Nanobody mutations at a helix-and-loop site of an actinomycete N-acetyltransferase

An arginine projects from a helix of the target, an N-acetyltransferase from Actinomycetes, offering both an aliphatic stem for packing and a charged tip for hydrogen bonds. The site also includes aromatic side chains and a glycine-rich loop that leads into another helix. The binder is a nanobody (VHH), and residues are numbered sequentially along each chain. Nothing here has been assayed: all structures and effects on binding are model predictions.

Target sequence: MTSQGTEESGTSDVSVTNDEAGQQYTASLDGESVGTAAYERSGDSIVFTHTVVEPAAEGRGVGSALVRHALDEAREQQLTVVPKCQFVAAYIERHPEYQDLTN

Starting nanobody: EVQLQASGGGLVQAGGSLRLSCAASRSILGFFFLGWYRQAPGKQRELVASIFDDGEIYYPDSVKGRFAISRDNAENTVYLQMNSLKPEDTAVYYCNTMSFSSRDFWGQGTQVTVSS

Computed backbone of the complex, before any changes:
């Protein structure tokens, strides 16, 4: 594993996929779904509406993995991010590299 | 509700150092992030350091290179090491969290006064 940020306290075993049919990103640990970040597409915008992390999975980097993956994909697709979800908004505020996504 | 107790403040001369502690009433592993904030008289509260649930750390430019956040999960404690202190660092310092499962609670802060 050559990725930075894959330490035990970070995202080493968290995998994130986009469930487009369900309009949400899904995080998995050990093959089990442990969190989601829901969104709505509107033209060239993606609106993040809420983020849920299972209580037993909190503190294991699931929230950050969800948000980071979703923001990286939004950048790749040249989408404007509307962070109605407080967790996405807080992440952007503290990661200046994503602030240009919100206009 | 989570109780957060900040301590370790005091009076220090410019160029000096202080280490602040924030003790939590429950495991800090369950937070999305934990942050240190400060508020000087007549100013808005501002973030000065944070650590996310994946261990990633953020500092604003005003303190970057001078402040260091760390945590001790076994002791449910987060620290803020403040070096090369300046009079403009004078403020009440607070810690707070954002969590998926509980509401945040602002505890009492600790006064840091940096004399010139």
């Amino acid at each position: 594993m050559t990725s930075q940020g894959t330490e035990e306290s970070g995202t080493s075993d968290v995998s994130v996929t986009n469930d487009e049919a369900g309009q949400q990103y899904t995080a998995s640990l050990d093959g089990e779904s442990v969190g989601t970040a829901a969104y709505e597409r509107s033209g060239d915008s993606i609106v993040f509406t809420h983020t849920v992390v299972e209580p037993a999975a909190e503190g294991r980097g699931v929230g950050s993995a969800l948000v980071r993956h979703a923001l990286d994909e939004a950048r790749e697709q040249q989408l404007t991010v509307v962070p109605k979800c407080q967790f996405v908004a807080a992440y952007i505020e503290r990661h200046p590299e994503y602030q240009d996504l919100t206009n | 509700e989570v109780q957060l107790q900040a301590s370790g403040g005091g009076l220090v001369q410019a160029g000096g150092s202080l280490r602040l502690s924030c003790a939590a009433s429950r495991s800090i592993l369950g937070f999305f992030f934990l942050g240190w904030y400060r508020q000087a008289p007549g100013k808005q509260r501002e973030l000065v350091a944070s650590i996310f649930d994946d261990g990633e750390i953020y500092y604003p430019d005003s303190v970057k290179g001078r402040f260091a956040i760390s945590r001790d999960n076994a002791e449910n404690t987060v620290y803020l090491q403040m070096n090369s202190l300046k009079p403009e660092d004078t403020a009440v310092y607070y810690c707070n969290t954002m969590s998926f499962s509980s509401r945040d609670f602002w505890g009492q802060g600790t006064q840091v006064t940096v004399s010139s």

Initially, binder F33, Y37, L47, F52 and Y58 surround that arginine, target R94. Binder F32 lies against target G63, F87 and Y91, while binder D53 hydrogen-bonds to target G61, G63 and S64. Each mutant is made from, and compared with, the best design so far, called the working design. All mutations are in the binder.

(1) L29M changes a CDR1 residue whose backbone hydrogen-bonds to target G59, and S99A a CDR3 residue that grazes target F87. Predicted affinity decreases, and the starting design is kept. M29 lacks the backbone bond, while A99 remains peripheral. The lost bond may contribute, but the two mutations cannot be separated.

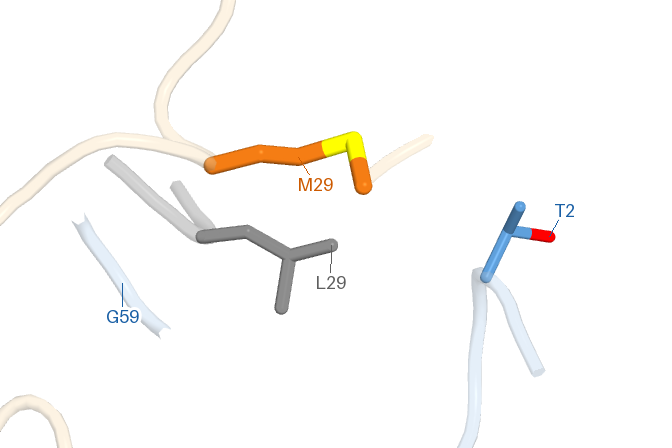
L29M with target T2 and G59; in close-ups the old side chain is gray, the new one orange and target residues blue. Here and below, any dashes link polar atoms that lie close in one sampled model; the description keeps to bonds found in a majority of the models.

(2) F33P replaces a CDR1 ring resting on target A90 and R94, and S101R a CDR3 serine hydrogen-bonded to target E58. The mutant ranks far worse and is discarded. No reliable pose emerges. Proline removes a backbone NH and could distort CDR1, though this pair alone cannot exclude an effect of the arginine.

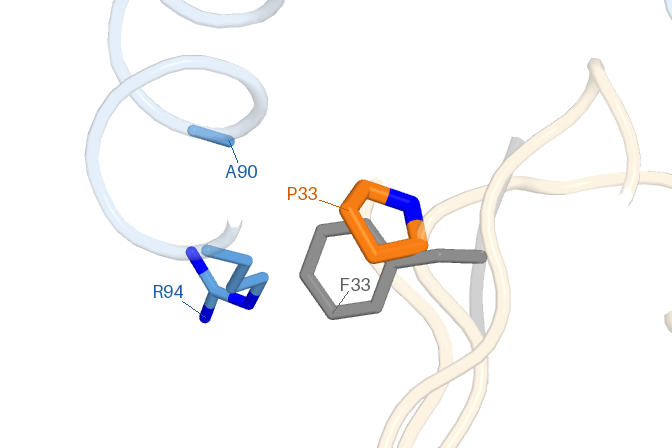
F33P laid onto the earlier design's pose, with target A90 and R94.

(3) F32Y adds a hydroxyl to the CDR1 ring that contacts target G63, F87 and Y91. Computed binding goes down sharply, so F32 stays. Y32 keeps only F87, the pose shifts, and binder F33, Y37 and L47 lose their contacts with target R94. The snug, largely nonpolar space around this ring probably cannot accommodate a hydroxyl.

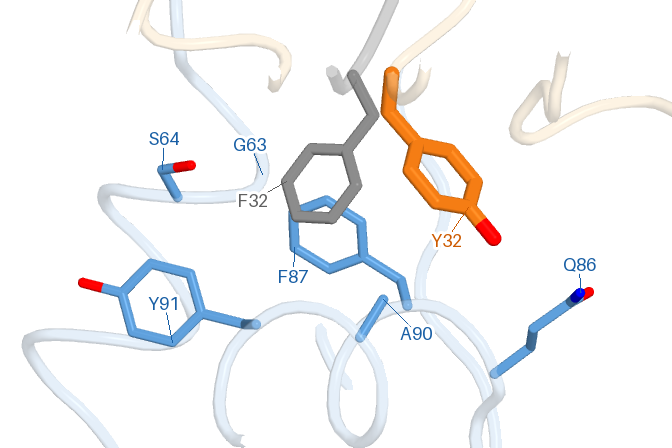
F32Y among target G63, S64, F87 and Y91.

(4) Y58V shortens a CDR2 side chain that lies against target R94. Predicted affinity increases, and this mutant becomes the working design. V58 only brushes target R94 and H95, but binder S50 gains a hydrogen bond to R94; binder L29 loses its bond to target G59. Removing the ring may let the arginine settle closer to S50.

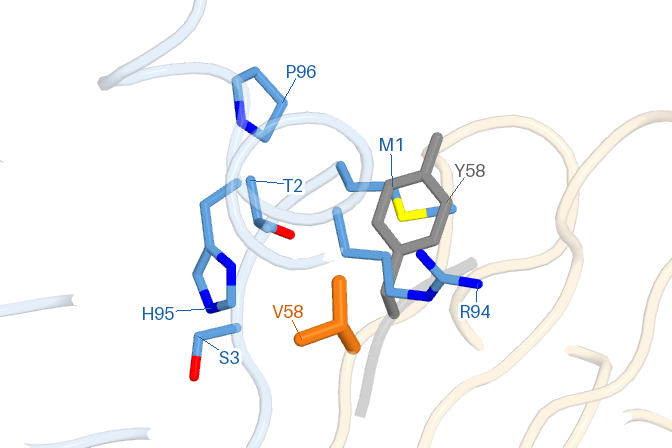
Y58V beside target R94, H95 and P96.

(5) F52W enlarges the CDR2 ring that meets target Y91, R94 and H95, while G55Y replaces a glycine whose backbone bonds to target E7. The mutant is expected to be a much weaker binder and is dropped. W52 contacts target A90 and R94, Y55 skims target G59, and binder F32 loses target G63 and Y91. Added bulk at either position could displace the neighboring loops.

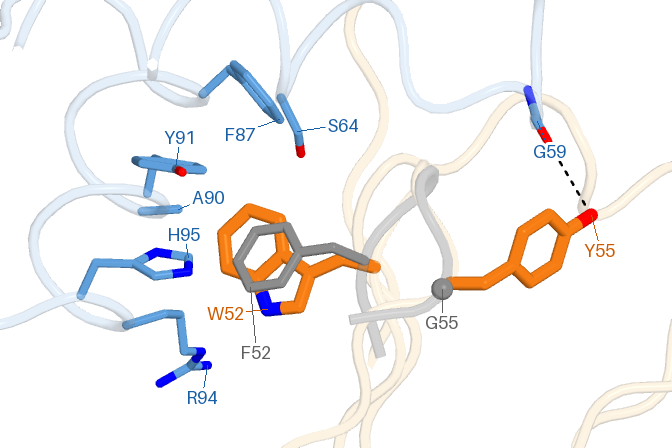
F52W and G55Y with target G59, A90, Y91, R94 and H95.

(6) F33V trims the ring on target A90 and R94, and I57T changes a CDR2 residue touching target E7. The mutant ranks better, and both mutations join Y58V in the working design. In a shifted pose, V33 retains R94, T57 has no lasting target contact, and binder L29 regains its bond to target G59. A smaller residue at 33 may improve seating, although neither mutation is tested alone.

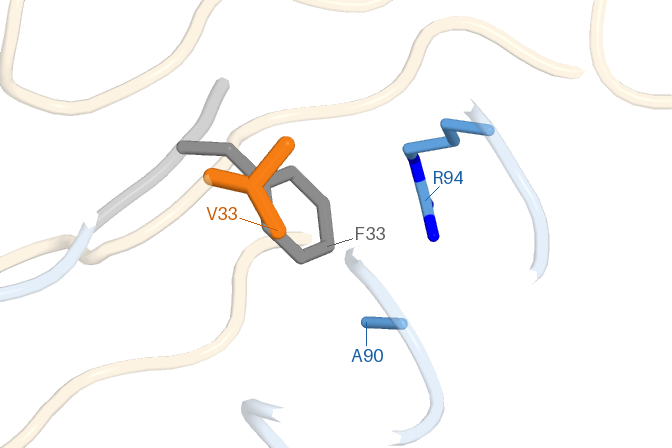
F33V next to target A90 and R94.

(7) F32Y is paired with D53E in CDR2. Binder F32 now touches target G63, S64, F87 and Y91, and D53 bonds to target G61, G63 and S64. Predicted affinity decreases greatly, and neither is kept. E53 still bonds to the same residues, while Y32 bonds to the F87 backbone and leaves S64 and Y91. Binder L29 and D54 also lose contacts. Given mutant 3, tyrosine could account for the decline, leaving the effect of glutamate uncertain.

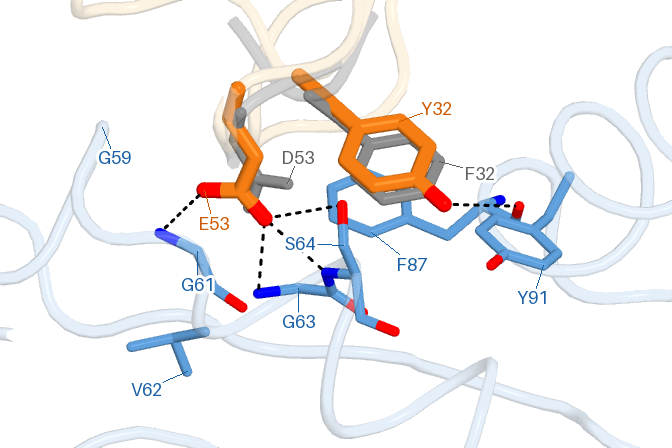
D53E and F32Y with target G61, G63, S64, F87 and Y91.

(8) F32V removes the ring between target G63, S64, F87 and Y91, and E56L removes a CDR2 carboxylate hydrogen-bonded to target H95. This pair is expected to reduce affinity severely and is set aside. The complex cannot be modelled with confidence. Valine probably underfills the ring's space, and a leucine side chain cannot hydrogen-bond.

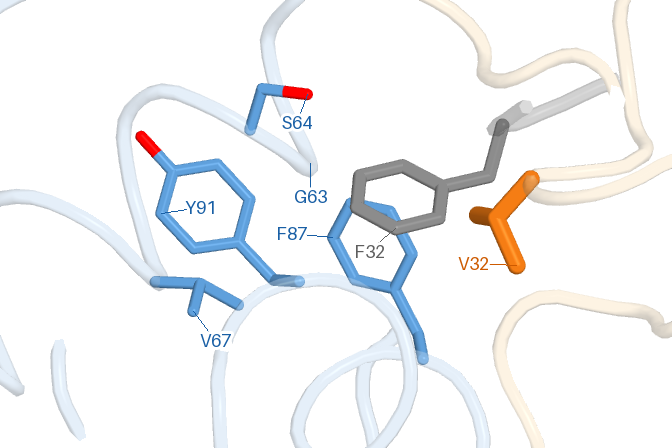
F32V with target G63, S64, V67, F87 and Y91.

(9) S50E replaces the CDR2 serine bonded to target R94, and G55Y a glycine that now has no consistent partner. Computed binding goes down, leaving the working design unchanged. E50 forms a salt bridge with R94, but binder V33, Y37 and L47 lose their hold on that arginine; Y55 grazes target T6 and G59. The new charge pair may not repay the disruption around it.

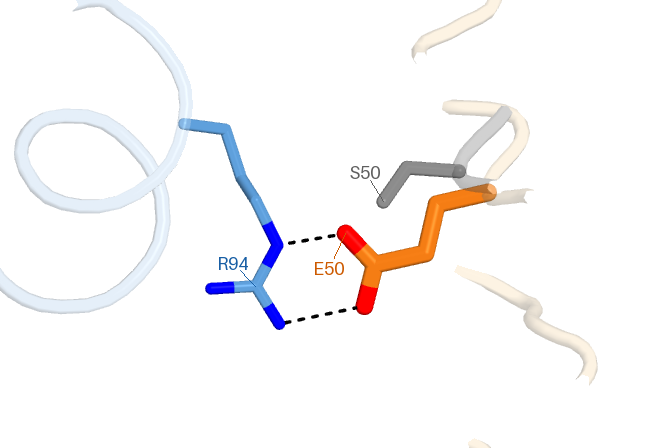
S50E with target R94.

(10) L29Q alters the residue backbone-bonded to target G59, and M98L a CDR3 side chain on target Q86, F87 and A90. The mutant ranks about the same and is not adopted. Q29 preserves the bond, which needs no particular side-chain atoms. L98 keeps Q86 and F87, suggesting that leucine supplies adequate nonpolar surface without reaching A90.

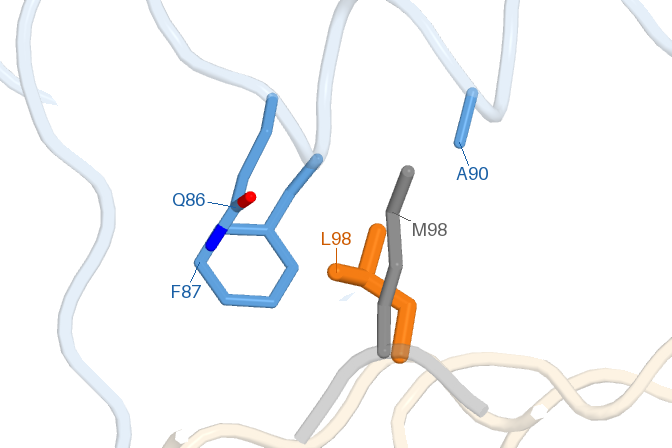
M98L near target Q86, F87 and A90.

(11) V58I extends a side chain now resting on target R94, and S101R replaces a serine now only brushing target E58. Predicted affinity is essentially unchanged, and neither is carried forward. I58 reaches target H95 as well as R94, and R101 lies against E58. These additions may be too exposed to contribute much.

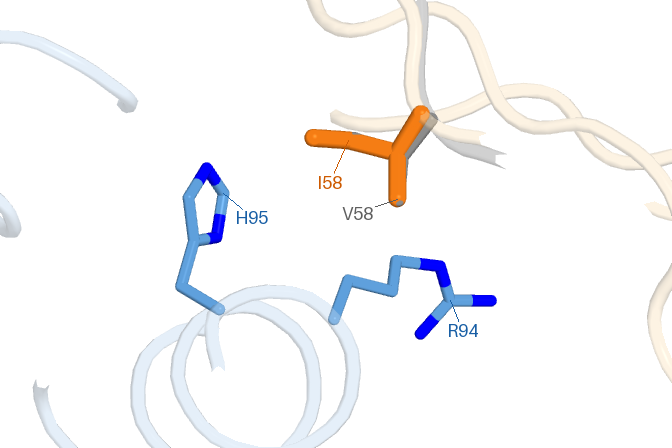
V58I alongside target R94 and H95.

(12) F32L replaces the ring on target G63, S64, F87 and Y91, while D53S removes the carboxylate beside target G61, G63 and S64. The mutant ranks far worse and is rejected. Its placement on the target is uncertain. Leucine lacks the flat aromatic face, and serine lacks a charge to complement the backbone NH groups at a helix's start; either loss could matter.

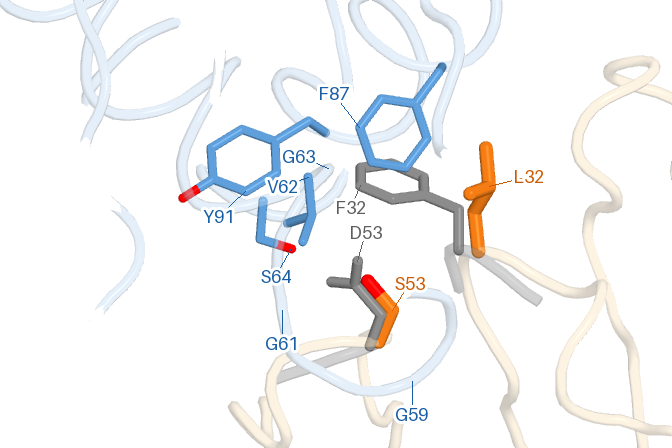
D53S and F32L with target G61, G63, S64, F87 and Y91.

(13) S99I puts a branched, nonpolar residue where serine lightly touches target F87. The mutation is expected to reduce affinity, so S99 remains. I99 makes the same marginal contact, and the interface offers no explanation. An effect on CDR3 conformation is possible.

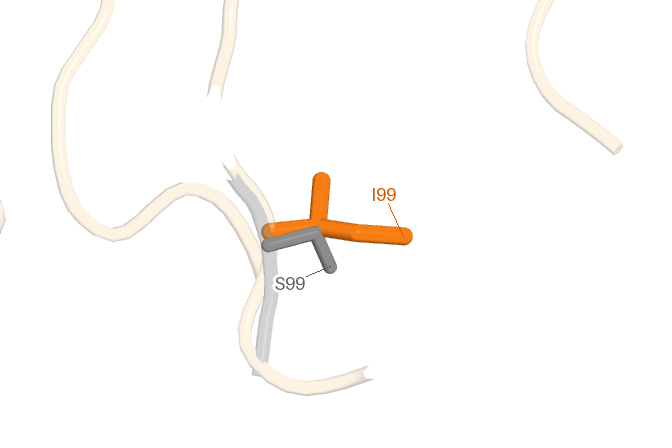
S99I, with no target residue close enough to be drawn.

(14) G55A changes a glycine with no stable target contact, and S101D the serine at the edge of target E58. Computed binding holds about level, and the working design stands. Neither new residue engages the target, which may explain the tolerance. Elsewhere, binder D53 gains a bond to target V62 and binder F100 meets E58, while binder F32 loses target Y91.

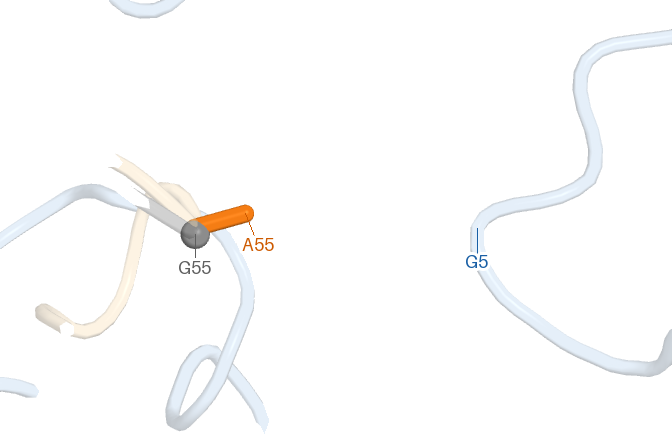
G55A near target G5.

(15) S101R alone replaces the serine that skims target E58. Predicted affinity barely moves, and S101 is retained. R101 lies against target P55 and E58 without forming a salt bridge. This tolerance points to F33P as the likelier problem in mutant 2, although the background differs.

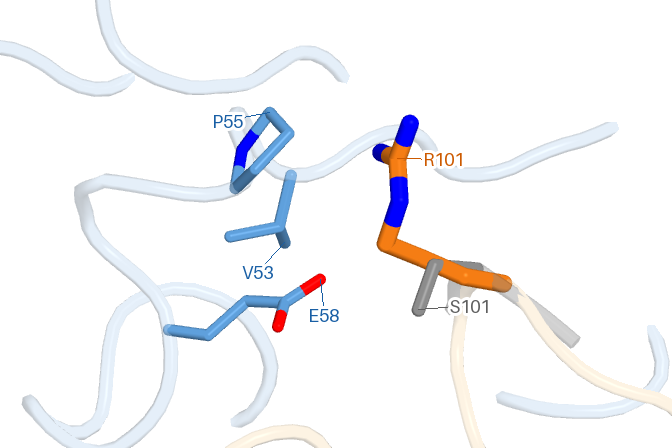
S101R with target V53, P55 and E58.

(16) M98L, at the methionine on target Q86, F87 and A90, is combined with S102G, at a CDR3 serine without a regular partner. The mutant is expected to be a stronger binder and becomes the working design. L98 keeps Q86 and F87, which G102 also grazes. Binder L29, D53 and F100 gain contacts with target G59, V62 and E58, respectively, while binder F32 loses target Y91 and F100 loses F87. Since mutant 10 carries M98L without benefit, glycine may help by letting CDR3 relax, alone or together with leucine.

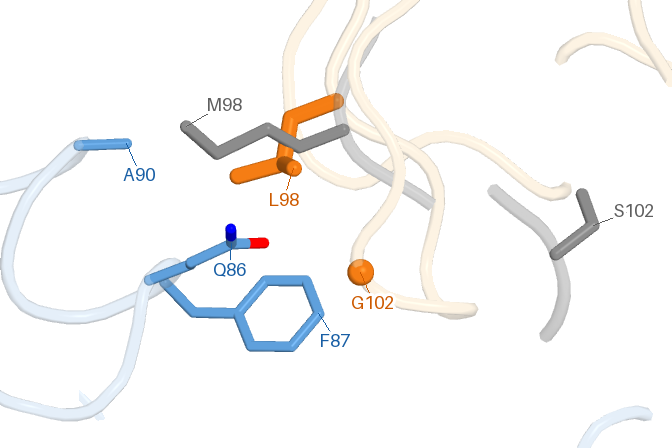
M98L and S102G beside target Q86, F87 and A90.

(17) F52I removes the ring on target Y91, R94 and H95, and V58A shortens a neighbor touching R94 and H95. Computed binding goes down steeply, and both are discarded. I52 retains only Y91, and A58 only R94. Together, the smaller side chains probably leave this helix face poorly covered.

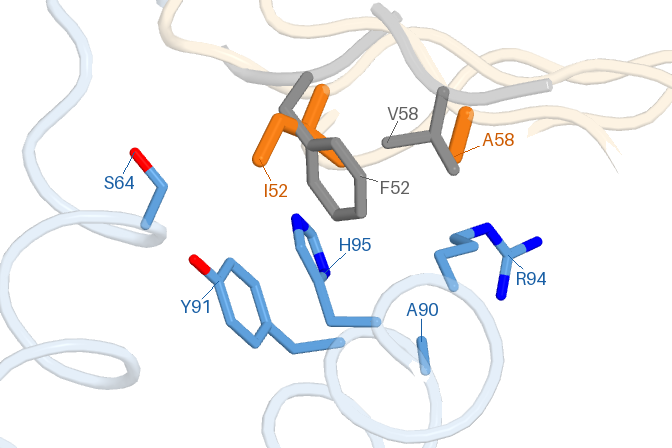
F52I and V58A with target Y91, R94 and H95.

(18) L29F enlarges the residue that packs against and backbone-bonds to target G59, and G102S restores serine where glycine grazes target Q86 and F87. The mutant ranks worse and is not kept. F29 touches G59 without the hydrogen bond, and S102 has no steady partner. Binder D53 loses target V62, although binder F32 and F100 regain target Y91 and F87, respectively. Bonds to the target backbone may outweigh that packing, but neither mutation is isolated.

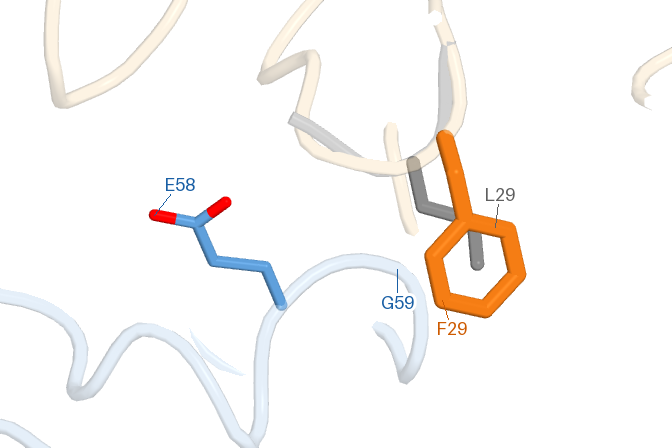
L29F next to target E58 and G59.

The best design overall is mutant 16, carrying F33V, I57T, Y58V, M98L and S102G. It ranks far better than the starting nanobody, and its interface is predicted with confidence.

Final nanobody: EVQLQASGGGLVQAGGSLRLSCAASRSILGFFVLGWYRQAPGKQRELVASIFDDGETVYPDSVKGRFAISRDNAENTVYLQMNSLKPEDTAVYYCNTLSFSGRDFWGQGTQVTVSS

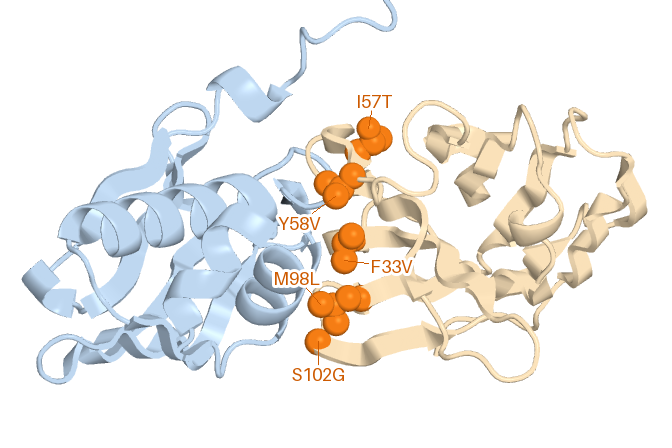
The whole final complex, with the target pale blue, the binder pale orange and side chains that differ from the start as orange spheres.

The predictions favor a binder that engages both the glycine-rich loop and the helix bearing target R94. At the loop, binder D53 bonds to target G61 through S64, where a carboxylate suits the start of a helix. Binder L29 adds a backbone bond to target G59, and binder D54, never varied, pairs with target R68. Phenylalanine is preferred at binder position 32, against target G63, S64 and F87: every mutant replacing it ranks far worse, though only tyrosine is tested alone.

Around target R94 and H95, the favored binder has phenylalanine at 52, compact nonpolar residues at 33 and 58, packing from L47, and hydrogen bonds from Y37, S50 and E56. In CDR3, it combines L98 on target Q86 and F87 with serine at 99, F100 on target V53 and E58, and glycine at 102; position 101 tolerates either charge. The predictions argue against tyrosine at 32 and isoleucine at 99 and, on the evidence of paired mutations only, against proline at 33, glutamate at 50, tyrosine at 55, and replacing F52 or D53.